The starting design was a 122-residue nanobody that sat with all three CDR loops against a patch of helices and loops on its target, a DUF86 domain-containing protein. All structures and outcomes here were predictions, with no affinity measurements behind them.

Target sequence: MDTTESILTSVKKLLGIDESYTHFDADLIMHINSVFSILGQMGVGPKKGFAISGADEKWSDFLEDDPGRLALVKSYMHLKVRLLFDLPTASSAVDAMNRQISEFEWRLFVAADNAAREGESQNG

Starting nanobody: QVQLVESGGGLVQAGGSLRLSCAASGLTDSIRMMGWFRQAPGKEREFVAAIIRAGYTEYADSVKGRFTISRDNSKNTQYLQMNSLKPEDTAVYYCAAQNRFNGFTVDTVDYWGQGTQVTVSS

In silico complex, binder last:
């Protein structure tokens, strides 16, 4: 179910925003697309890039048939958007989130790099 | 428990400006949205402006371009800068806060201030 769920709707749910409350949707889409841009720079997702425009785009549209990497992507997205939209008041909580973000970025980069190297070997 | 205390109301001539302040105290980490409502004599309390901790804002159409809401997270204080004031802006202004991102209406607000009078003379 999570792979077929709307990207925008799932992010709103994780932030505690009612699905019917759409006032912040444009701002959330901007943040979500910023994270997809970062993911693209790390080699994660479609080579052409990826962005959403509303509630119709699904997680499977970004990464098809890779539930392990998609779980990392979802966790990363949540942490990045949370820092931009609903930052915790305690600096220690912010620091912990930043450490987790750095760890997820490393894991996502390594996974994308390994996939690229495997593709080169198979072609060669 | 959250307590909200407004200040900055008063009498001003049309075209003038006022700045309202609202300080929050108590269990303020639970607040997701803060803002202002107003109530003119004989009318229902109506939404004016809202702000969240990250700084995103929402305004009633009647005040867009004239009012600016802001907040200082370190002081748990929000401000409403009211410019180009009109006699129609005359009302009691109430600070409001709520714990959820589910709209910002009289029915969703969890905490109210006592109100501060703003009177705009022609």
């Amino acid at each position: 179910m999570d792979t077929t769920e709307s990207i925008l709707t799932s992010v709103k749910k994780l932030l505690g925003i009612d699905e019917s409350y759409t006032h912040f949707d444009a701002d959330l889409i901007m943040h979500i697309n910023s994270v997809f841009s970062i993911l693209g720079q790390m080699g994660v997702g479609p080579k052409k890039g990826f962005a959403i425009s509303g509630a119709d785009e699904k997680w499977s549209d970004f990464l098809e048939d890779d539930p392990g990497r998609l779980a990392l992507v979802k966790s990363y997205m949540h942490l990045k958007v949370r820092l931009l939209f609903d930052l915790p008041t305690a600096s220690s909580a912010v620091d912990a989130m930043n450490r987790q973000i750095s760890e997820f970025e490393w894991r996502l980069f390594v996974a994308a790099d390994n996939a690229a190297r495997e593709g080169e070997s198979q072609n060669g | 428990q959250v307590q909200l205390v407004e200040s900055g109301g008063g009498l001003v001539q049309a075209g003038g400006s006022l700045r309202l302040s609202c300080a929050a105290s108590g269990l303020t980490d639970s607040i997701r949205m803060m803002g202002w409502f107003r109530q003119a004599p004989g009318k229902e309390r109506e939404f004016v402006a809202a702000i969240i901790r990250a700084g995103y804002t929402e305004y009633a159409d009647s005040v867009k371009g004239r009012f600016t809401i802001s907040r200082d997270n370190s002081k748990n204080t929000q401000y409403l800068q009211m410019n180009s004031l009109k006699p129609e802006d005359t009302a009691v202004y109430y600070c409001a806060a709520q714990n959820r991102f589910n709209g910002f209406t009289v029915d969703t607000v969890d905490y109210w201030g006592q109100g501060t009078q703003v009177t705009v003379s022609s």

Numbering ran sequentially along each chain, without an antibody scheme. In CDR1, Asp29 hydrogen-bonded to target Thr89, Arg32 formed a salt bridge with Asp86, and Met33 lay against Tyr21 and Phe24. In CDR2, Ile52, Ala54 and Tyr56 gathered around target Phe85, Arg53 also paired with Asp86, and Thr57 and Glu58 met His23. In CDR3, Phe101 and Asn102 lay along the target loop carrying Asp18. Substitutions were all in the nanobody, and each mutant was compared with the parent sequence, meaning the best design up to that point.

The mutant with p.Arg53Ile and p.Asn102Met ranked about level with the parent sequence, which was retained. Ile53 rested against target Asp86 but gave up arginine's salt bridge and its contact with Thr89, while Met102 only grazed target Asp18 and Tyr21. The salt bridge therefore seemed dispensable, unless the second substitution compensated.

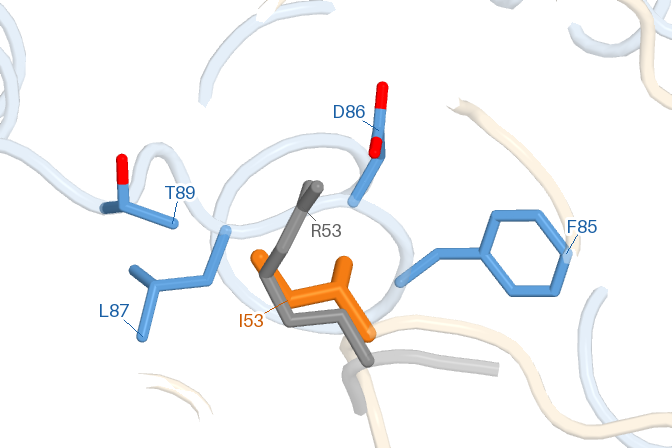
The p.Arg53Ile site, with the old side chain gray, the new one orange, and target Phe85, Asp86, Leu87 and Thr89 blue. In every panel, a dashed line is a polar contact in that particular model; the text counts only contacts that most of the models share.

Combining p.Ala54Lys with p.Tyr56Phe ranked worse. Ala54 had touched target Phe85, and Tyr56 had lain against Phe24, Asp27 and Phe85 while hydrogen-bonding to His31. Phenylalanine lacks the hydroxyl for that bond, a possible cost, but the mutant could not be placed reliably.

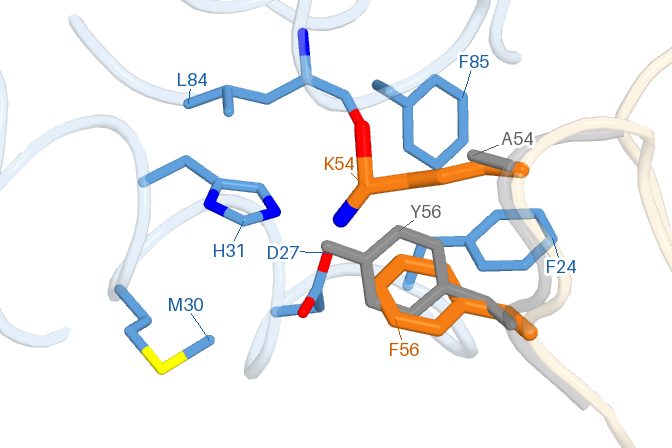
The p.Tyr56Phe and p.Ala54Lys sites with target Phe24, His31 and Phe85.

With p.Tyr56Phe and p.Thr57Ser, the design came out behind in the prediction. Ser57 kept the backbone hydrogen bond to target His23. Phe56 still met target Phe24, Asp27 and Phe85 but lost His31, which pointed to the missing hydroxyl as the likelier cause.

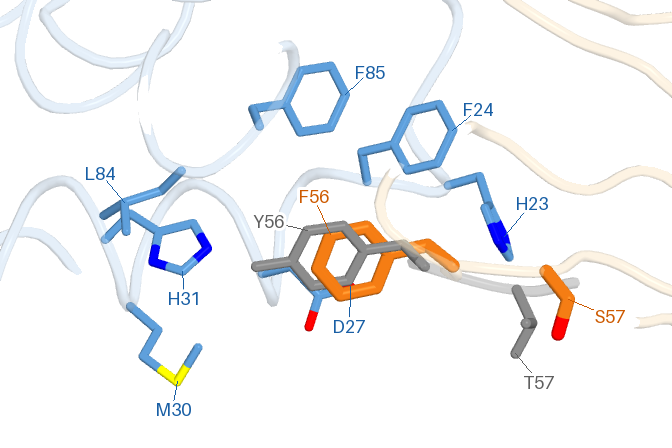
The p.Tyr56Phe and p.Thr57Ser sites with target His23, Phe24, His31 and Phe85.

The pair p.Arg53Asp and p.Tyr56Ile ranked far worse, and no dependable pose emerged. Aspartate put a negative charge where arginine had paired with target Asp86, and isoleucine removed both the ring and the hydroxyl at position 56. Either could have hurt.

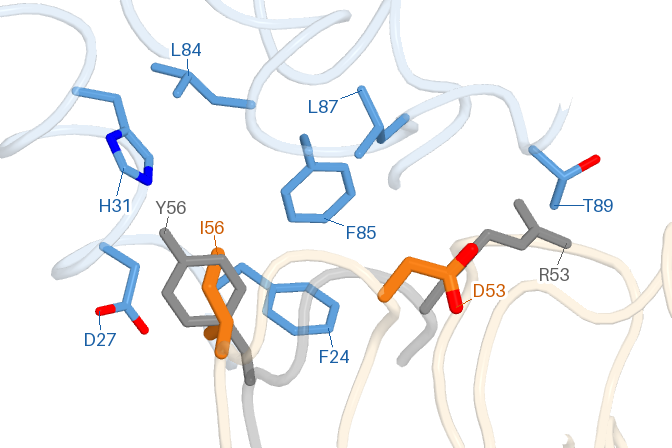
The p.Tyr56Ile and p.Arg53Asp sites with target Phe24, His31, Phe85 and Thr89.

A mutant carrying p.Phe101Asn and p.Asn102Asp came out behind. Phe101 had contacted target Ile17, Phe85 and Asp86 and shared a backbone hydrogen bond with Asp18. Asn101 kept Ile17 and Phe85 but bonded to the target's Leu15 backbone instead. Asp102 stayed against target Asp18, bringing two acids together, and the nanobody's Met33 lost its aromatic contacts. Poorer packing and charge repulsion were both plausible costs.

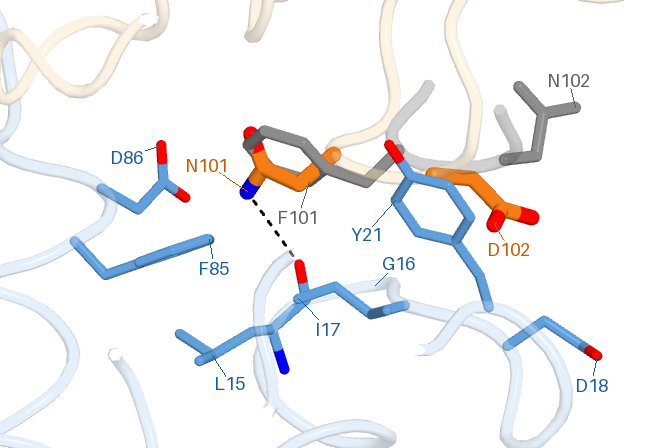
The p.Phe101Asn and p.Asn102Asp sites with target Leu15, Ile17, Asp18 and Phe85.

Together, p.Tyr56Phe and p.Thr57Leu fell far behind the parent sequence. The pose was too uncertain to show what became of Thr57's backbone bond to target His23. All three mutants with Phe56 had now ranked worse, consistent with a useful hydroxyl, although none tested it alone.

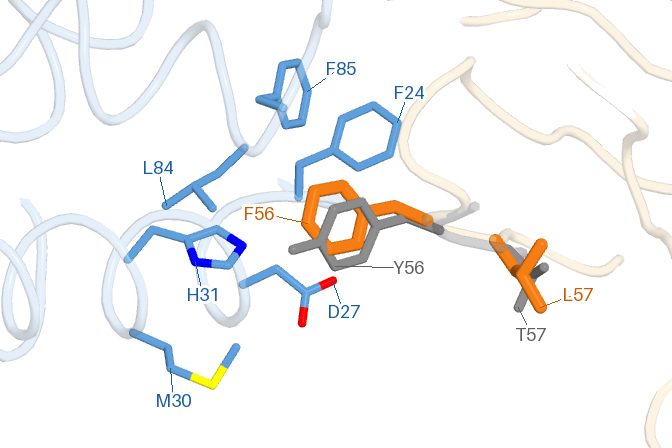
The p.Tyr56Phe and p.Thr57Leu sites with target Phe24, Asp27, His31 and Phe85.

The prediction put p.Tyr56His with p.Phe101Asp far behind. Both original rings had touched target Phe85, so more polar replacements probably suited that hydrophobic surface poorly. No trustworthy placement was available to confirm this.

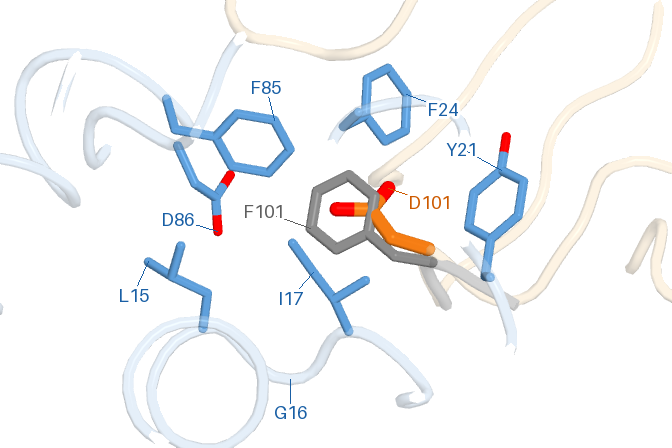
The p.Phe101Asp site, with the mutant laid onto the earlier design's pose, beside target Ile17, Phe85 and Asp86.

Introducing p.Asp29Ser and p.Gly103Leu made the design rank worse. Ser29 lost aspartate's hydrogen bond to target Thr89. Leu103 settled against target Tyr21, which glycine had scarcely reached, while Met33 lost target Phe24. The lost bond may have outweighed the new packing, but the effects could not be separated.

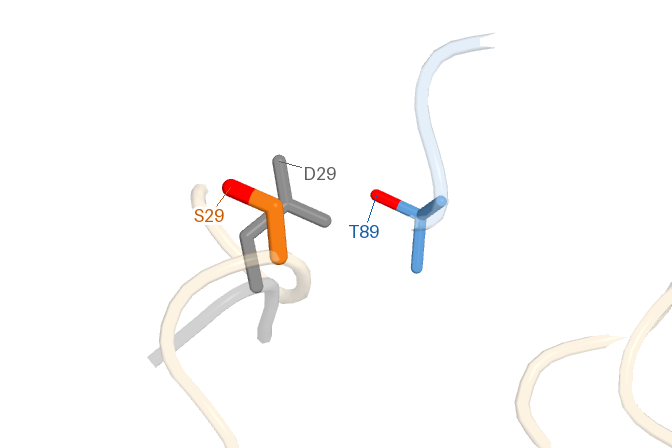
The p.Asp29Ser site with target Thr89.

The mutant with p.Asn102Leu and p.Gly103Lys came out ahead and became the parent sequence. Lys103 lay against target Tyr21, whereas Leu102 only brushed that ring and Asp18. Phe101 gained target Gly16, and Met33 lost target Phe24. Lysine's long, positively tipped chain could suit an aromatic ring near an acid, though neither substitution could be credited alone.

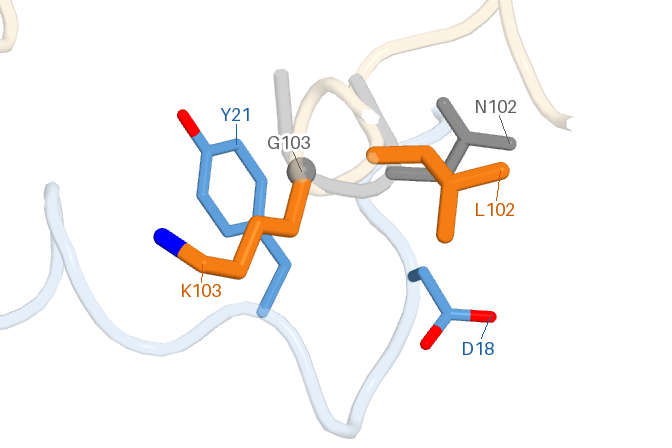
The p.Asn102Leu and p.Gly103Lys sites with target Asp18 and Tyr21.

On that background, p.Ile52Ser with p.Lys103Glu ranked far worse. Ile52 had packed against target Phe24 and Phe85, while the small, polar serine hardly reached Phe24. Glu103 still met target Tyr21, but with the opposite charge. Arg53 also lost a hydrogen bond to the target's Leu87 backbone and approached its like-charged Arg82. Both hydrophobic packing and electrostatics probably suffered.

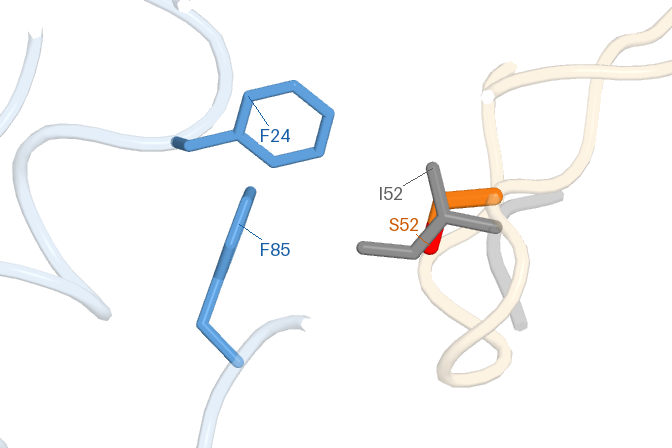
The p.Ile52Ser site with target Phe24 and Phe85.

Combining p.Ile52Leu with p.Leu102Tyr ranked better, and both were carried forward. Leu52 kept the contacts with target Phe24 and Phe85, and Tyr102 lay against target Asp18, which leucine had only skimmed. Tyr56 added a hydrogen bond to the target's Leu84 backbone. Leucine's different branching may have let CDR2 settle more closely, although the new ring could also have contributed.

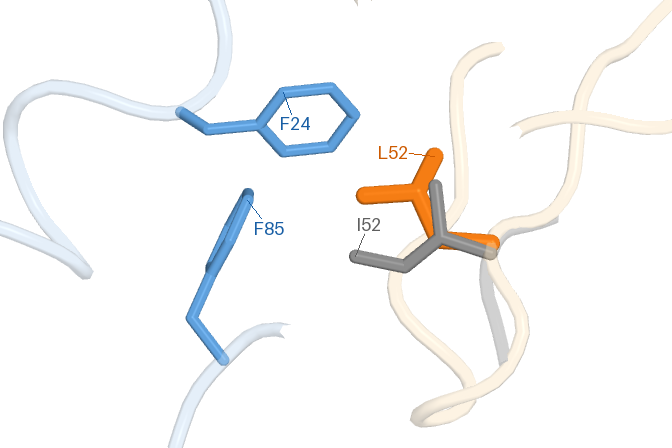
The p.Ile52Leu site with target Phe24 and Phe85.

The pair p.Gln98Arg and p.Tyr102Gly came out far behind the new parent sequence. Gln98 had made no steady contact, and Arg98 only grazed target Asp18. Gly102 gave up the ring's packing against that aspartate, and Lys103 lost target Tyr21, perhaps because glycine loosened CDR3.

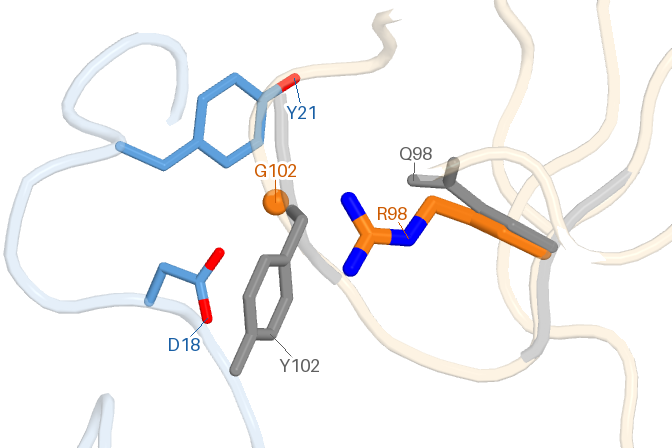
The p.Tyr102Gly and p.Gln98Arg sites with target Asp18 and Tyr21.

With p.Leu52Ile and p.Gln98Arg, the design ranked far worse. Ile52 still met target Phe24 and Phe85, and Arg98 found no lasting partner. Tyr56 lost its bond to target Leu84 and Phe101 its contact with Gly16, while Met33 regained target Phe24. These modest shifts did not fully explain so large a drop.

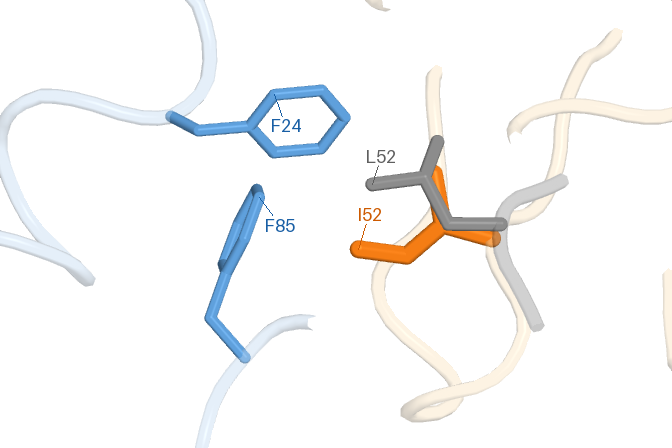
The p.Leu52Ile site with target Phe24 and Phe85.

A mutant carrying p.Leu52Ile and p.Ala54Lys came out behind. Lys54 reached target Leu84, Phe85 and Leu87, much more than alanine had, yet Ile52 lost target Phe24. Tyr56's bond to Leu84 vanished again, suggesting that it relied on leucine at position 52.

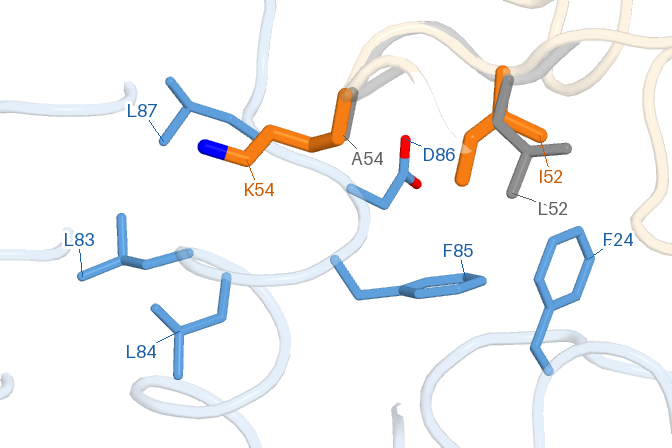
The p.Ala54Lys and p.Leu52Ile sites with target Phe24, Leu84, Phe85 and Leu87.

The prediction placed p.Met33Thr with p.Gln98Arg far behind and gave no reliable pose. Threonine may have been too short to replace methionine against target Tyr21. However, all three mutants with Arg98 had dropped steeply, so arginine might itself have disturbed CDR3.

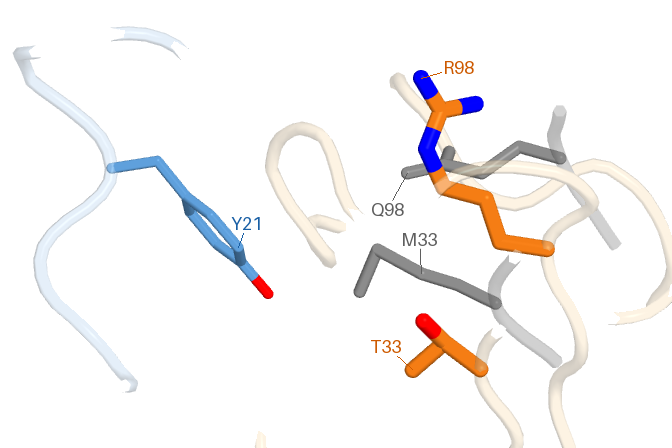
The p.Met33Thr and p.Gln98Arg sites with target Tyr21.

Introducing p.Thr57Ala and p.Glu58Arg made the design rank far worse. Thr57 had bonded to target His23 through the backbone, and Glu58 had touched that histidine while hydrogen-bonding to Tyr21. Replacing an acceptor with a long, positive side chain plausibly disrupted this arrangement, but the mutant's placement was too uncertain to tell.

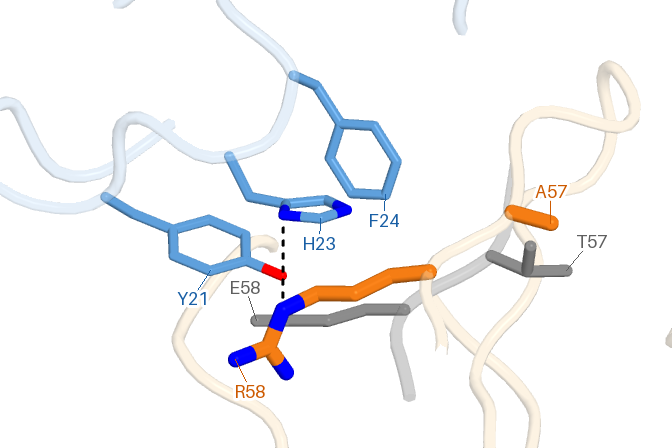
The p.Glu58Arg and p.Thr57Ala sites with target Tyr21, His23 and Phe24.

The best design overall carried p.Ile52Leu, p.Asn102Tyr and p.Gly103Lys relative to the start. It ranked far better than the starting nanobody, and its interface was predicted with moderate confidence.

Final nanobody: QVQLVESGGGLVQAGGSLRLSCAASGLTDSIRMMGWFRQAPGKEREFVAAILRAGYTEYADSVKGRFTISRDNSKNTQYLQMNSLKPEDTAVYYCAAQNRFYKFTVDTVDYWGQGTQVTVSS

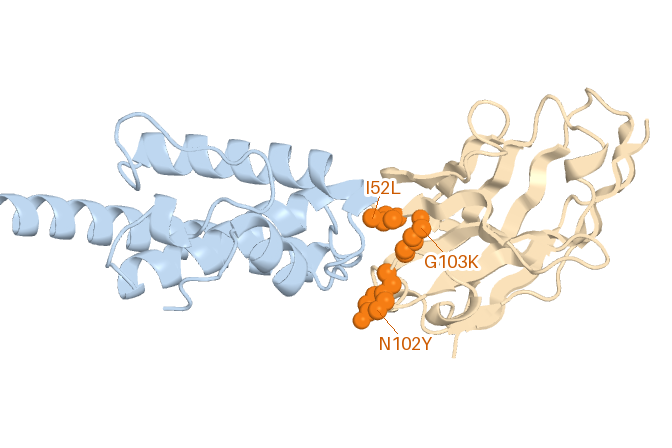
The whole final complex, with the target pale blue, the nanobody pale orange, and side chains that differ from the start as orange spheres.

The predictions favored a binder that covered target Phe24 and Phe85 with hydrophobic side chains: leucine at 52, phenylalanine at 101, and a tyrosine at 56 that also hydrogen-bonded to target His31 and the Leu84 backbone. Beside target Asp18 and Tyr21, they favored an aromatic ring at 102 and a long, positive side chain at 103, with Met33 and Glu58 retained. Asp29, Arg32 and Arg53 supplied polar contacts to target Thr89 and Asp86, although Arg53 appeared replaceable by isoleucine.

Because substitutions came in pairs, the changes to avoid remained inferences. The predictions went against designs that removed the Tyr56 hydroxyl, put small polar residues at 29, 33, 52 or 101, or placed acids at 53 or 101 to 103. They also disfavored those with lysine at 54, glycine at 102, or arginine at 58 or 98.